Scientist: The target is a glycosyltransferase family 2 protein from Bacteroidales: MTNNTTSSPHLSTKKVAIVILNWNGAKLMEEFLPSVIAYSPAERAEVVVADNGSTDNSIALLQEKFPSVRIIRLDKNYGFAEGYNQALKQLDNEYTVLLNSDVEVTPGWLDAPLAALEADTHTAPAQP

The starting design is a 93-residue minibinder: MSSERRRRPLVVMVKVKDGRMLIDIIYNPGAPFDIEAIIRERRELLASILRSRGREPGPISLRELPFPGPFKRLVLEVPLTAEERRRLRRRRQ

In silico complex, binder last:
């Protein structure tokens, strides 16, 4: 089963993918994912969980309680760095936010970071 | 609730611009993050991305850039080779 089947014209138009790498973290996602969904601007960002080969009930939890979340299922646990890299290969959003699975966010949490990146990401010592 | 200690986001973004590949780390220094471990993990991520594109990791620089408010912005950066820039531009076009 996959929620990532498809031909939706809006998948390529979301500016930001907020990517959470998960391994056996169903309890963490149940506690922390609600704030990420509630306080991320759905017009501009999609929430993605990259599942790093979990053996707990992570996939069932996502499908049952968080149906708005896109799931990328990796075929094994690649570890932290390569797990994110594998997920990034399947995404073409302009920006990818790599968020830990145990982070609660607050209203507006993405506003300043995204504004900074849109203005100039690395070469602007005098940018406003 | 334990969620109070974790309200401060950690944002890591990957971007390619003008022949450079970078990872931005935007974090609240007042929150209880192990920032040294996070930097190390993101160096590993950048190295993994470079290897998947056919390049051995070279020197990765770490710099602080301006960011408003209570947050800090760190950038891990490595220049792409001419070949890597050509490959990446073809994929983005």
């Amino acid at each position: 089963m996959t929620n990532n089947t498809t031909s939706s014209p809006h998948l390529s138009t979301k500016k930001v993918a907020i990517v959470i790498l998960n391994w056996n973290g169903a309890k963490l996602m149940e506690e922390f994912l609600p704030s990420v969904i509630a306080y991320s601007p759905a017009e501009r960002a999609e929430v993605v969980v990259a599942d790093n080969g979990s053996t707990d009930n992570s996939i069932a939890l996502l499908q049952e309680k968080f149906p708005s979340v896109r799931i990328i299922r990796l075929d094994k646990n690649y570890g932290f760095a390569e797990g994110y890299n594998q997920a990034l290969k399947q995404l073409d959003n302009e920006y990818t936010v790599l968020l830990n699975s145990d982070v609660e966010v607050t209203p507006g949490w993405l506003d300043a970071p995204l504004a900074a990146l849109e203005a100039d990401t690395h070469t602007a010592p005098a940018q406003p | 609730m334990s969620s109070e200690r974790r309200r401060r986001p950690l944002v890591v973004m990957v971007k390619v611009k003008d022949g450079r590949m970078l990872i931005d780390i935007i974090y609240n220094p007042g929150a209880p993050f192990d920032i040294e471990a996070i930097i190390r993990e993101r160096r590993e991520l950048l190295a993994s991305i470079l290897r998947s594109r056919g390049r051995e990791p070279g020197p990765i620089s770490l710099r602080e850039l301006p960011f408003p408010g209570p947050f800090k912005r760190l950038v891990l950066e490595v220049p792409l080779t001419a070949e890597e820039r050509r490959r990446l531009r073809r994929r983005r076009q």

How does it sit?

Colleague: The structures and binding effects, however plausible, are all predictions rather than measurements. The binder's first strand pairs with the target through a backbone hydrogen bond from V12 to target L98. Binder V11, M13, I26 and F67 cover a hydrophobic patch that includes target V97, W109, P113, A116 and L117. On the binder's first helix, E41 and R42 lie against target F80, L45 meets target A81, Y84 and N85, and S48 hydrogen-bonds to target E82 and N85. This design is the reference until a mutant beats it.

Scientist: What do L22T, R73Q and E77D do?

Colleague: They are expected to hurt. In the reference, these strand positions face one end of the site: L22 rests on target H122, E77 grazes it, and R73 skims target A116, L117 and D120. The mutant cannot be placed reliably, so its contacts are unknown.

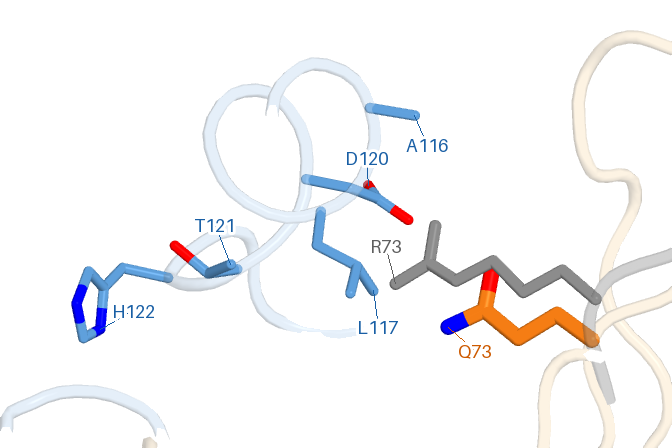
R73Q near target A116, L117 and D120, with the old side chain gray, the new one orange and target residues blue. The close-ups each come from a single predicted structure, whose polar contacts are dashed; the discussion ignores those that don't recur across predictions.

Scientist: And P9M with V12H?

Colleague: The prediction is essentially level, so the reference stays. Loop residue 9 trades faint contact with target V103 and V105 for faint contact with W109. Binder H12 loses the pairing with target L98 and only brushes T96, while binder S48 settles against target N85. The contacts don't explain why losing that pairing is tolerated.

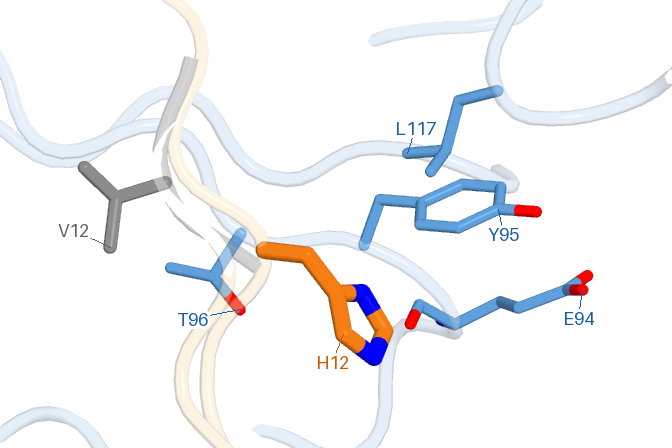
V12H near target Y95 and T96, with the old binder laid onto the new pose.

Scientist: What about E44R and L45A, on the first helix?

Colleague: That mutant underperforms in silico. E44 only grazes target A81, but L45 fits against A81, Y84 and N85. Alanine probably leaves that surface uncovered, though no dependable pose emerges and the charge reversal at 44 could also contribute.

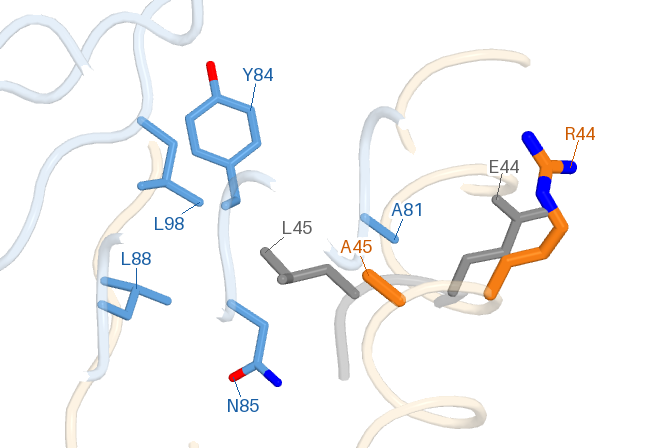
L45A and E44R near target A81, Y84 and N85, with the mutant laid onto the earlier pose.

Scientist: How do V14A and L22I fare?

Colleague: They come out about even in the prediction and are not kept. On the first strand, light contact with target L88 and T96 gives way to a backbone hydrogen bond between A14 and target T96. On the second, residue 22 lets go of target H122. Gain and loss may cancel.

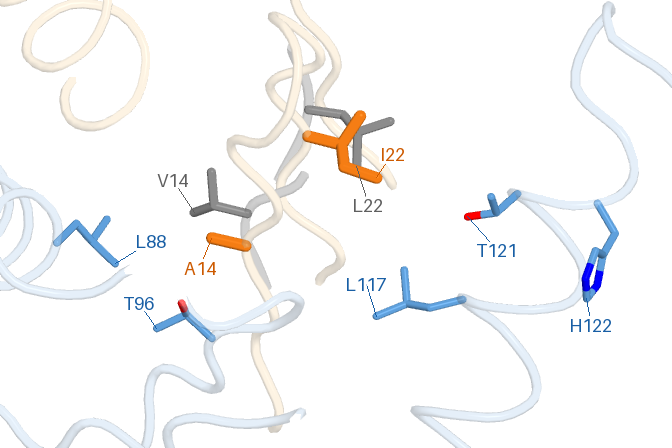
V14A and L22I with target L88, T96 and H122.

Scientist: Suppose the swaps are L10R, M13L and E41Q.

Colleague: The combination is computed to be unfavorable. Beforehand, loop residue L10 skims target L99 and N100, M13 lies on target V97 and L117, and E41 leans on target F80. Afterward the binder's position is uncertain, and no single swap can be blamed.

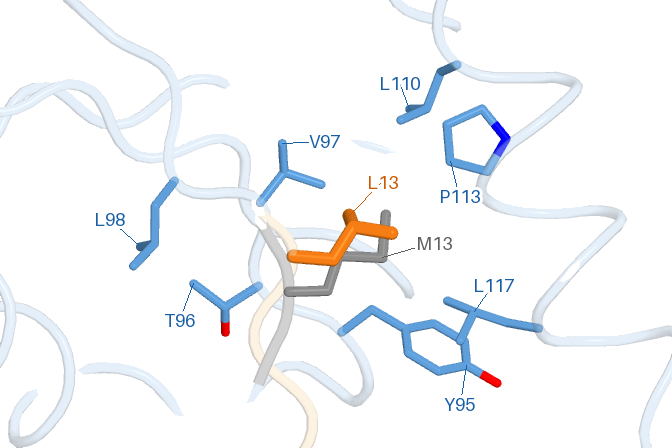
M13L among target Y95, V97, P113 and L117.

Scientist: What happens with S3P, R6Q and R73Y?

Colleague: This mutant comes out behind in the prediction. In the reference's N-terminal loop, S3 has no lasting partner and R6 lies against target F32, while strand residue R73 sits lightly by target D120. Removing two positive charges may matter against this acidic target, but there is no trustworthy pose to check.

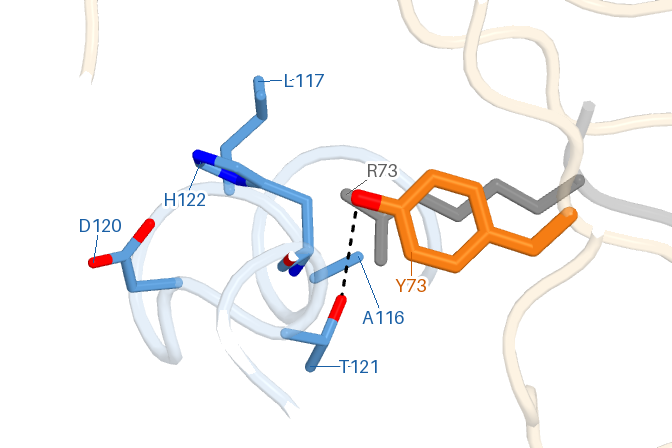
R73Y beside target A116, L117 and D120.

Scientist: And E41Q, R42Y and E44L together?

Colleague: They outperform the reference in silico by a wide margin, and all three are carried forward. Q41 stays on target F80, and L44, like the glutamate before it, only grazes target A81. Y42 keeps the contact with target F80 and adds L98, plausibly because an aromatic ring suits that nonpolar pair better than charged arginine. The binder also repositions, and its K17 gains a salt bridge and a hydrogen bond with target D92. The credit belongs to the set.

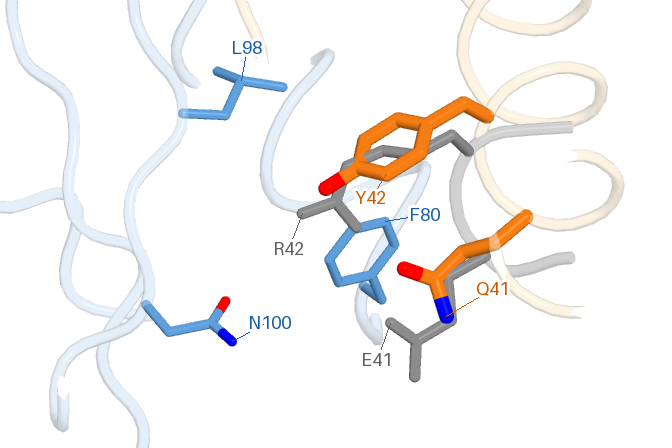
R42Y and E41Q with target F80, L98 and N100.

Scientist: From that reference, what do M1E, I26T and R73K do?

Colleague: They are expected to hurt badly. Residue 1 stays clear of the target either way. On the second strand, the smaller, more polar T26 loses target P113. On the fourth, R73 has a salt bridge to target D120 and a hydrogen bond to the backbone of target A116; K73 keeps neither, suggesting that charge alone is not enough. The binder moves too, breaking the salt bridge from its K15 to target E94.

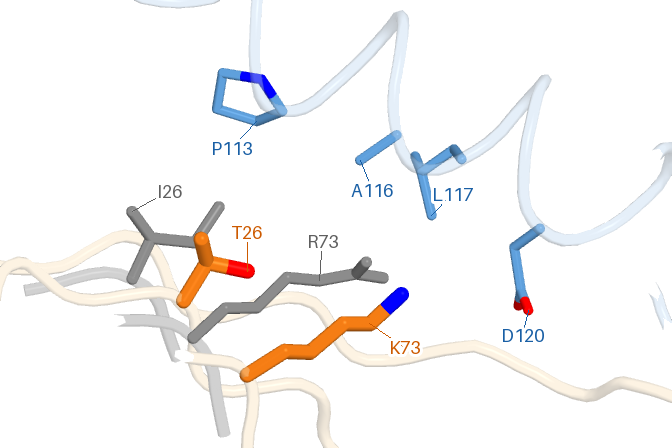
R73K and I26T with target P113, A116 and D120.

Scientist: How about R7M and K17V?

Colleague: That pair falls far behind in the prediction. Loop residue R7 forms salt bridges with target E31 and E104, and first-strand K17 with target D92. Neither nonpolar replacement engages the target, and binder R73 loses its hydrogen bond to target A116. Lost charge pairing is the likely cost.

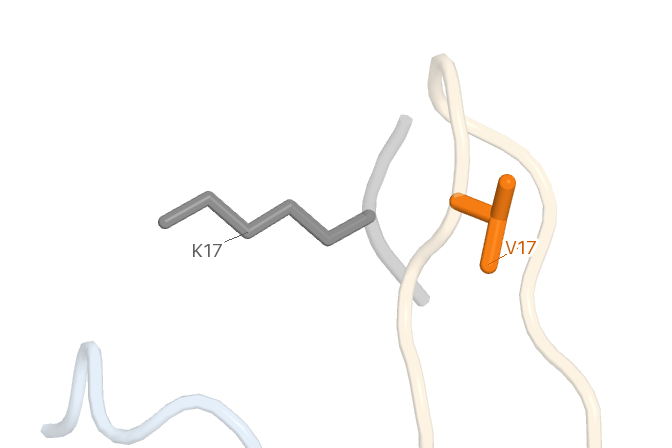
K17V, with the old binder laid onto the new pose and no target residue near enough to draw.

Scientist: What comes of K15L, Y42A and L44E?

Colleague: They are computed to be unfavorable. L15 gives up the salt bridge to target E94 but finds target L88 and a backbone hydrogen bond with T96. A42 no longer reaches target F80 or L98, and E44 still just brushes target A81. As the binder slides, the pairing with target L98 passes from V12 to M13, and binder V11 leaves target W109 and P113. Either the missing ring or the displaced strand could be responsible.

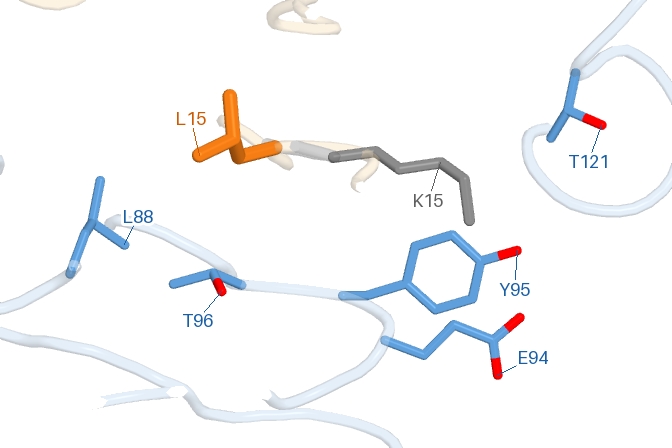
K15L with target L88, E94, Y95 and T96.

Scientist: And D18E with R20Q?

Colleague: The mutant underperforms in silico. Loop residue D18 sits near the like charge of target E94, and second-strand R20 skims target D120, T121 and A124. Neither replacement holds a contact. Any relief from repulsion is perhaps outweighed by indirect losses: the salt bridge from binder K17 to target D92, and the hydrogen bond from binder R73 to target A116.

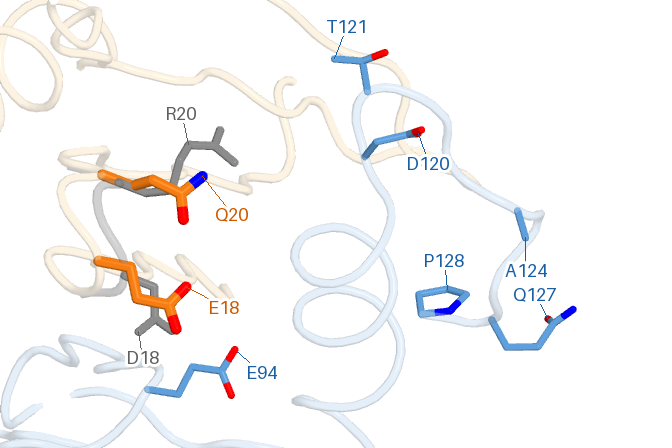
R20Q and D18E with target E94, D120, T121 and A124.

Scientist: What is predicted for D24N and L45F?

Colleague: They are expected to hurt. On the second strand, N24 keeps target L117 and removes a like charge near target D120. F45 reaches target F80 and L98 but leaves N85. The bulkier ring may be what displaces the binder, whose K15 and K17 lose their respective salt bridge and hydrogen bond to target E94 and D92.

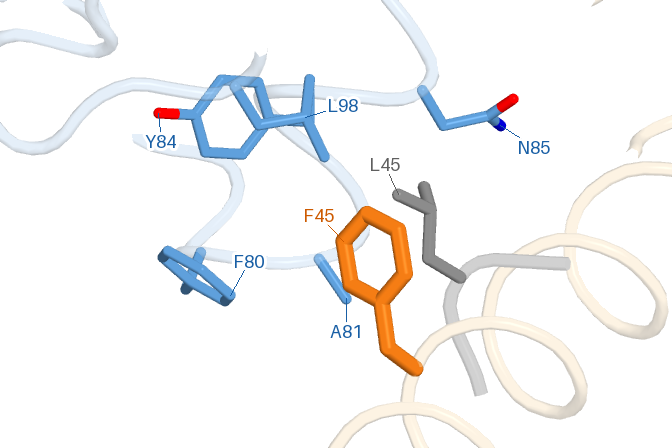
L45F among target F80, A81, Y84, N85 and L98.

Scientist: How do R6K, K17A and D18Q compare?

Colleague: They are computed to be strongly unfavorable. K6 loses arginine's contact with target F32, and A17 cannot make lysine's bonds to target D92. Q18 removes the repulsion near target E94, apparently without compensating. This again hints that K17 matters in this pose, although it never changes alone.

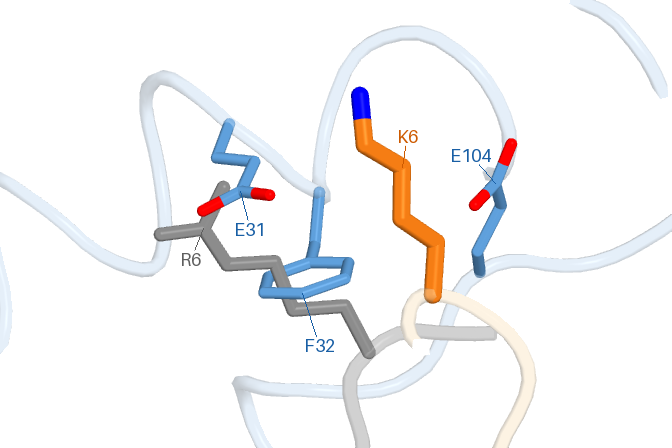
R6K near target E31, F32 and E104, with the old binder laid onto the new pose.

Scientist: What about Q41G and Y42L?

Colleague: They come out behind in the prediction. Firm contact with target F80 and L98 fades to a light touch, although binder M13 gains target Y95. The smaller side chains probably cover that surface less well, and glycine may also loosen the helix.

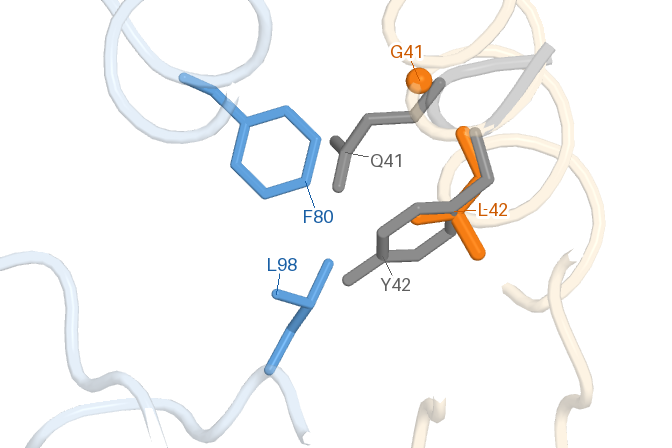
Y42L and Q41G beside target F80 and L98.

Scientist: And M13I with K15H, on the first strand?

Colleague: They are expected to help, and this mutant becomes the reference. I13 keeps target V97 and L117, trading P113 and L114 for Y95. H15 gives up the salt bridge to target E94 and lies against target Y95 and L117. Branched isoleucine favors strands and histidine offers a flat ring, so together they may fit this patch more snugly. The gain comes despite a repositioning that costs binder K17 its bonds to target D92, and binder R73 its hydrogen bond to target A116.

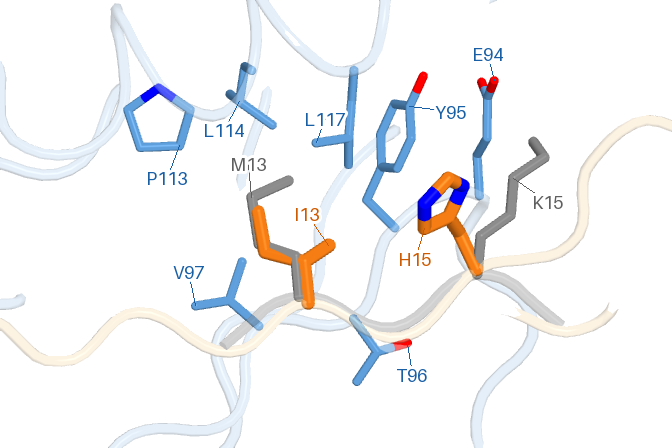
M13I and K15H with target E94, Y95, V97 and L117.

Scientist: What do V12T, L45Y and F67I do?

Colleague: They underperform severely in silico. T12 preserves the pairing with target L98. Y45 keeps target A81 and Y84 but loses N85 and L88, while loop residue I67 keeps target A116 but loses A112 and P113. With the binder displaced, Y42 leaves target L98, and S48 loses hydrogen bonds to target E82 and N85. Too much bulk at 45 and too little at 67 is a reasonable reading.

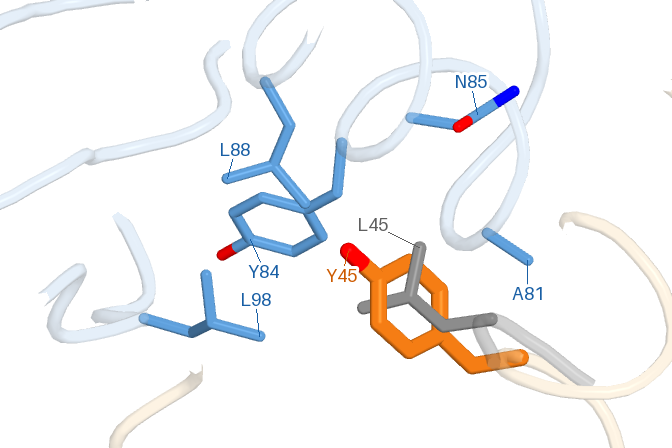
L45Y among target A81, Y84, N85 and L88.

Scientist: Which design is best overall?

Colleague: The one carrying M13I, K15H, E41Q, R42Y and E44L, which comes out far ahead of the start in the prediction and has a confidently modelled interface: MSSERRRRPLVVIVHVKDGRMLIDIIYNPGAPFDIEAIIRQYRLLLASILRSRGREPGPISLRELPFPGPFKRLVLEVPLTAEERRRLRRRRQ

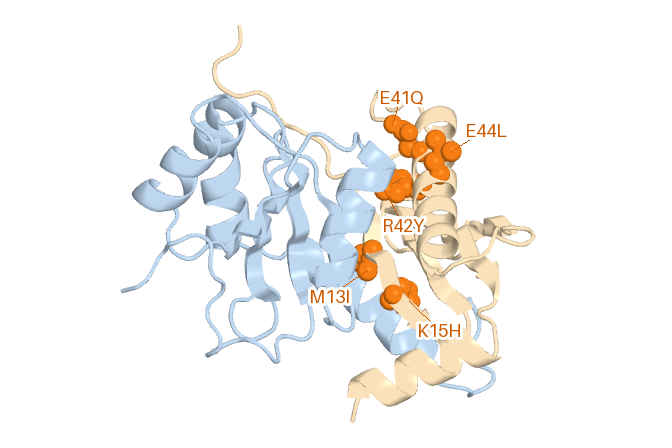
The final complex, with the target pale blue, the binder pale orange and side chains that differ from the start as orange spheres.

Scientist: So what does this target want from a binder?

Colleague: The predictions favor a strand that pairs with target T96 and L98, here through the backbones of V14 and V12. Around it they favor nonpolar side chains at binder 11, 13, 26 and 67, with histidine at 15, covering target Y95, V97, W109, P113 and L117. On the helix, they favor an aromatic residue at 42 against target F80 and L98, leucine at 45, and a retained S48 bonding to target E82 and N85. Basic residues suit the acidic rim, where binder K17 and R73 both end up at target D120.

They disfavor shrinking binder 26, 42 or 67, putting alanine or an aromatic ring at 45, and replacing K17 or R73. Since every mutant combines swaps, these preferences for individual positions remain inferences.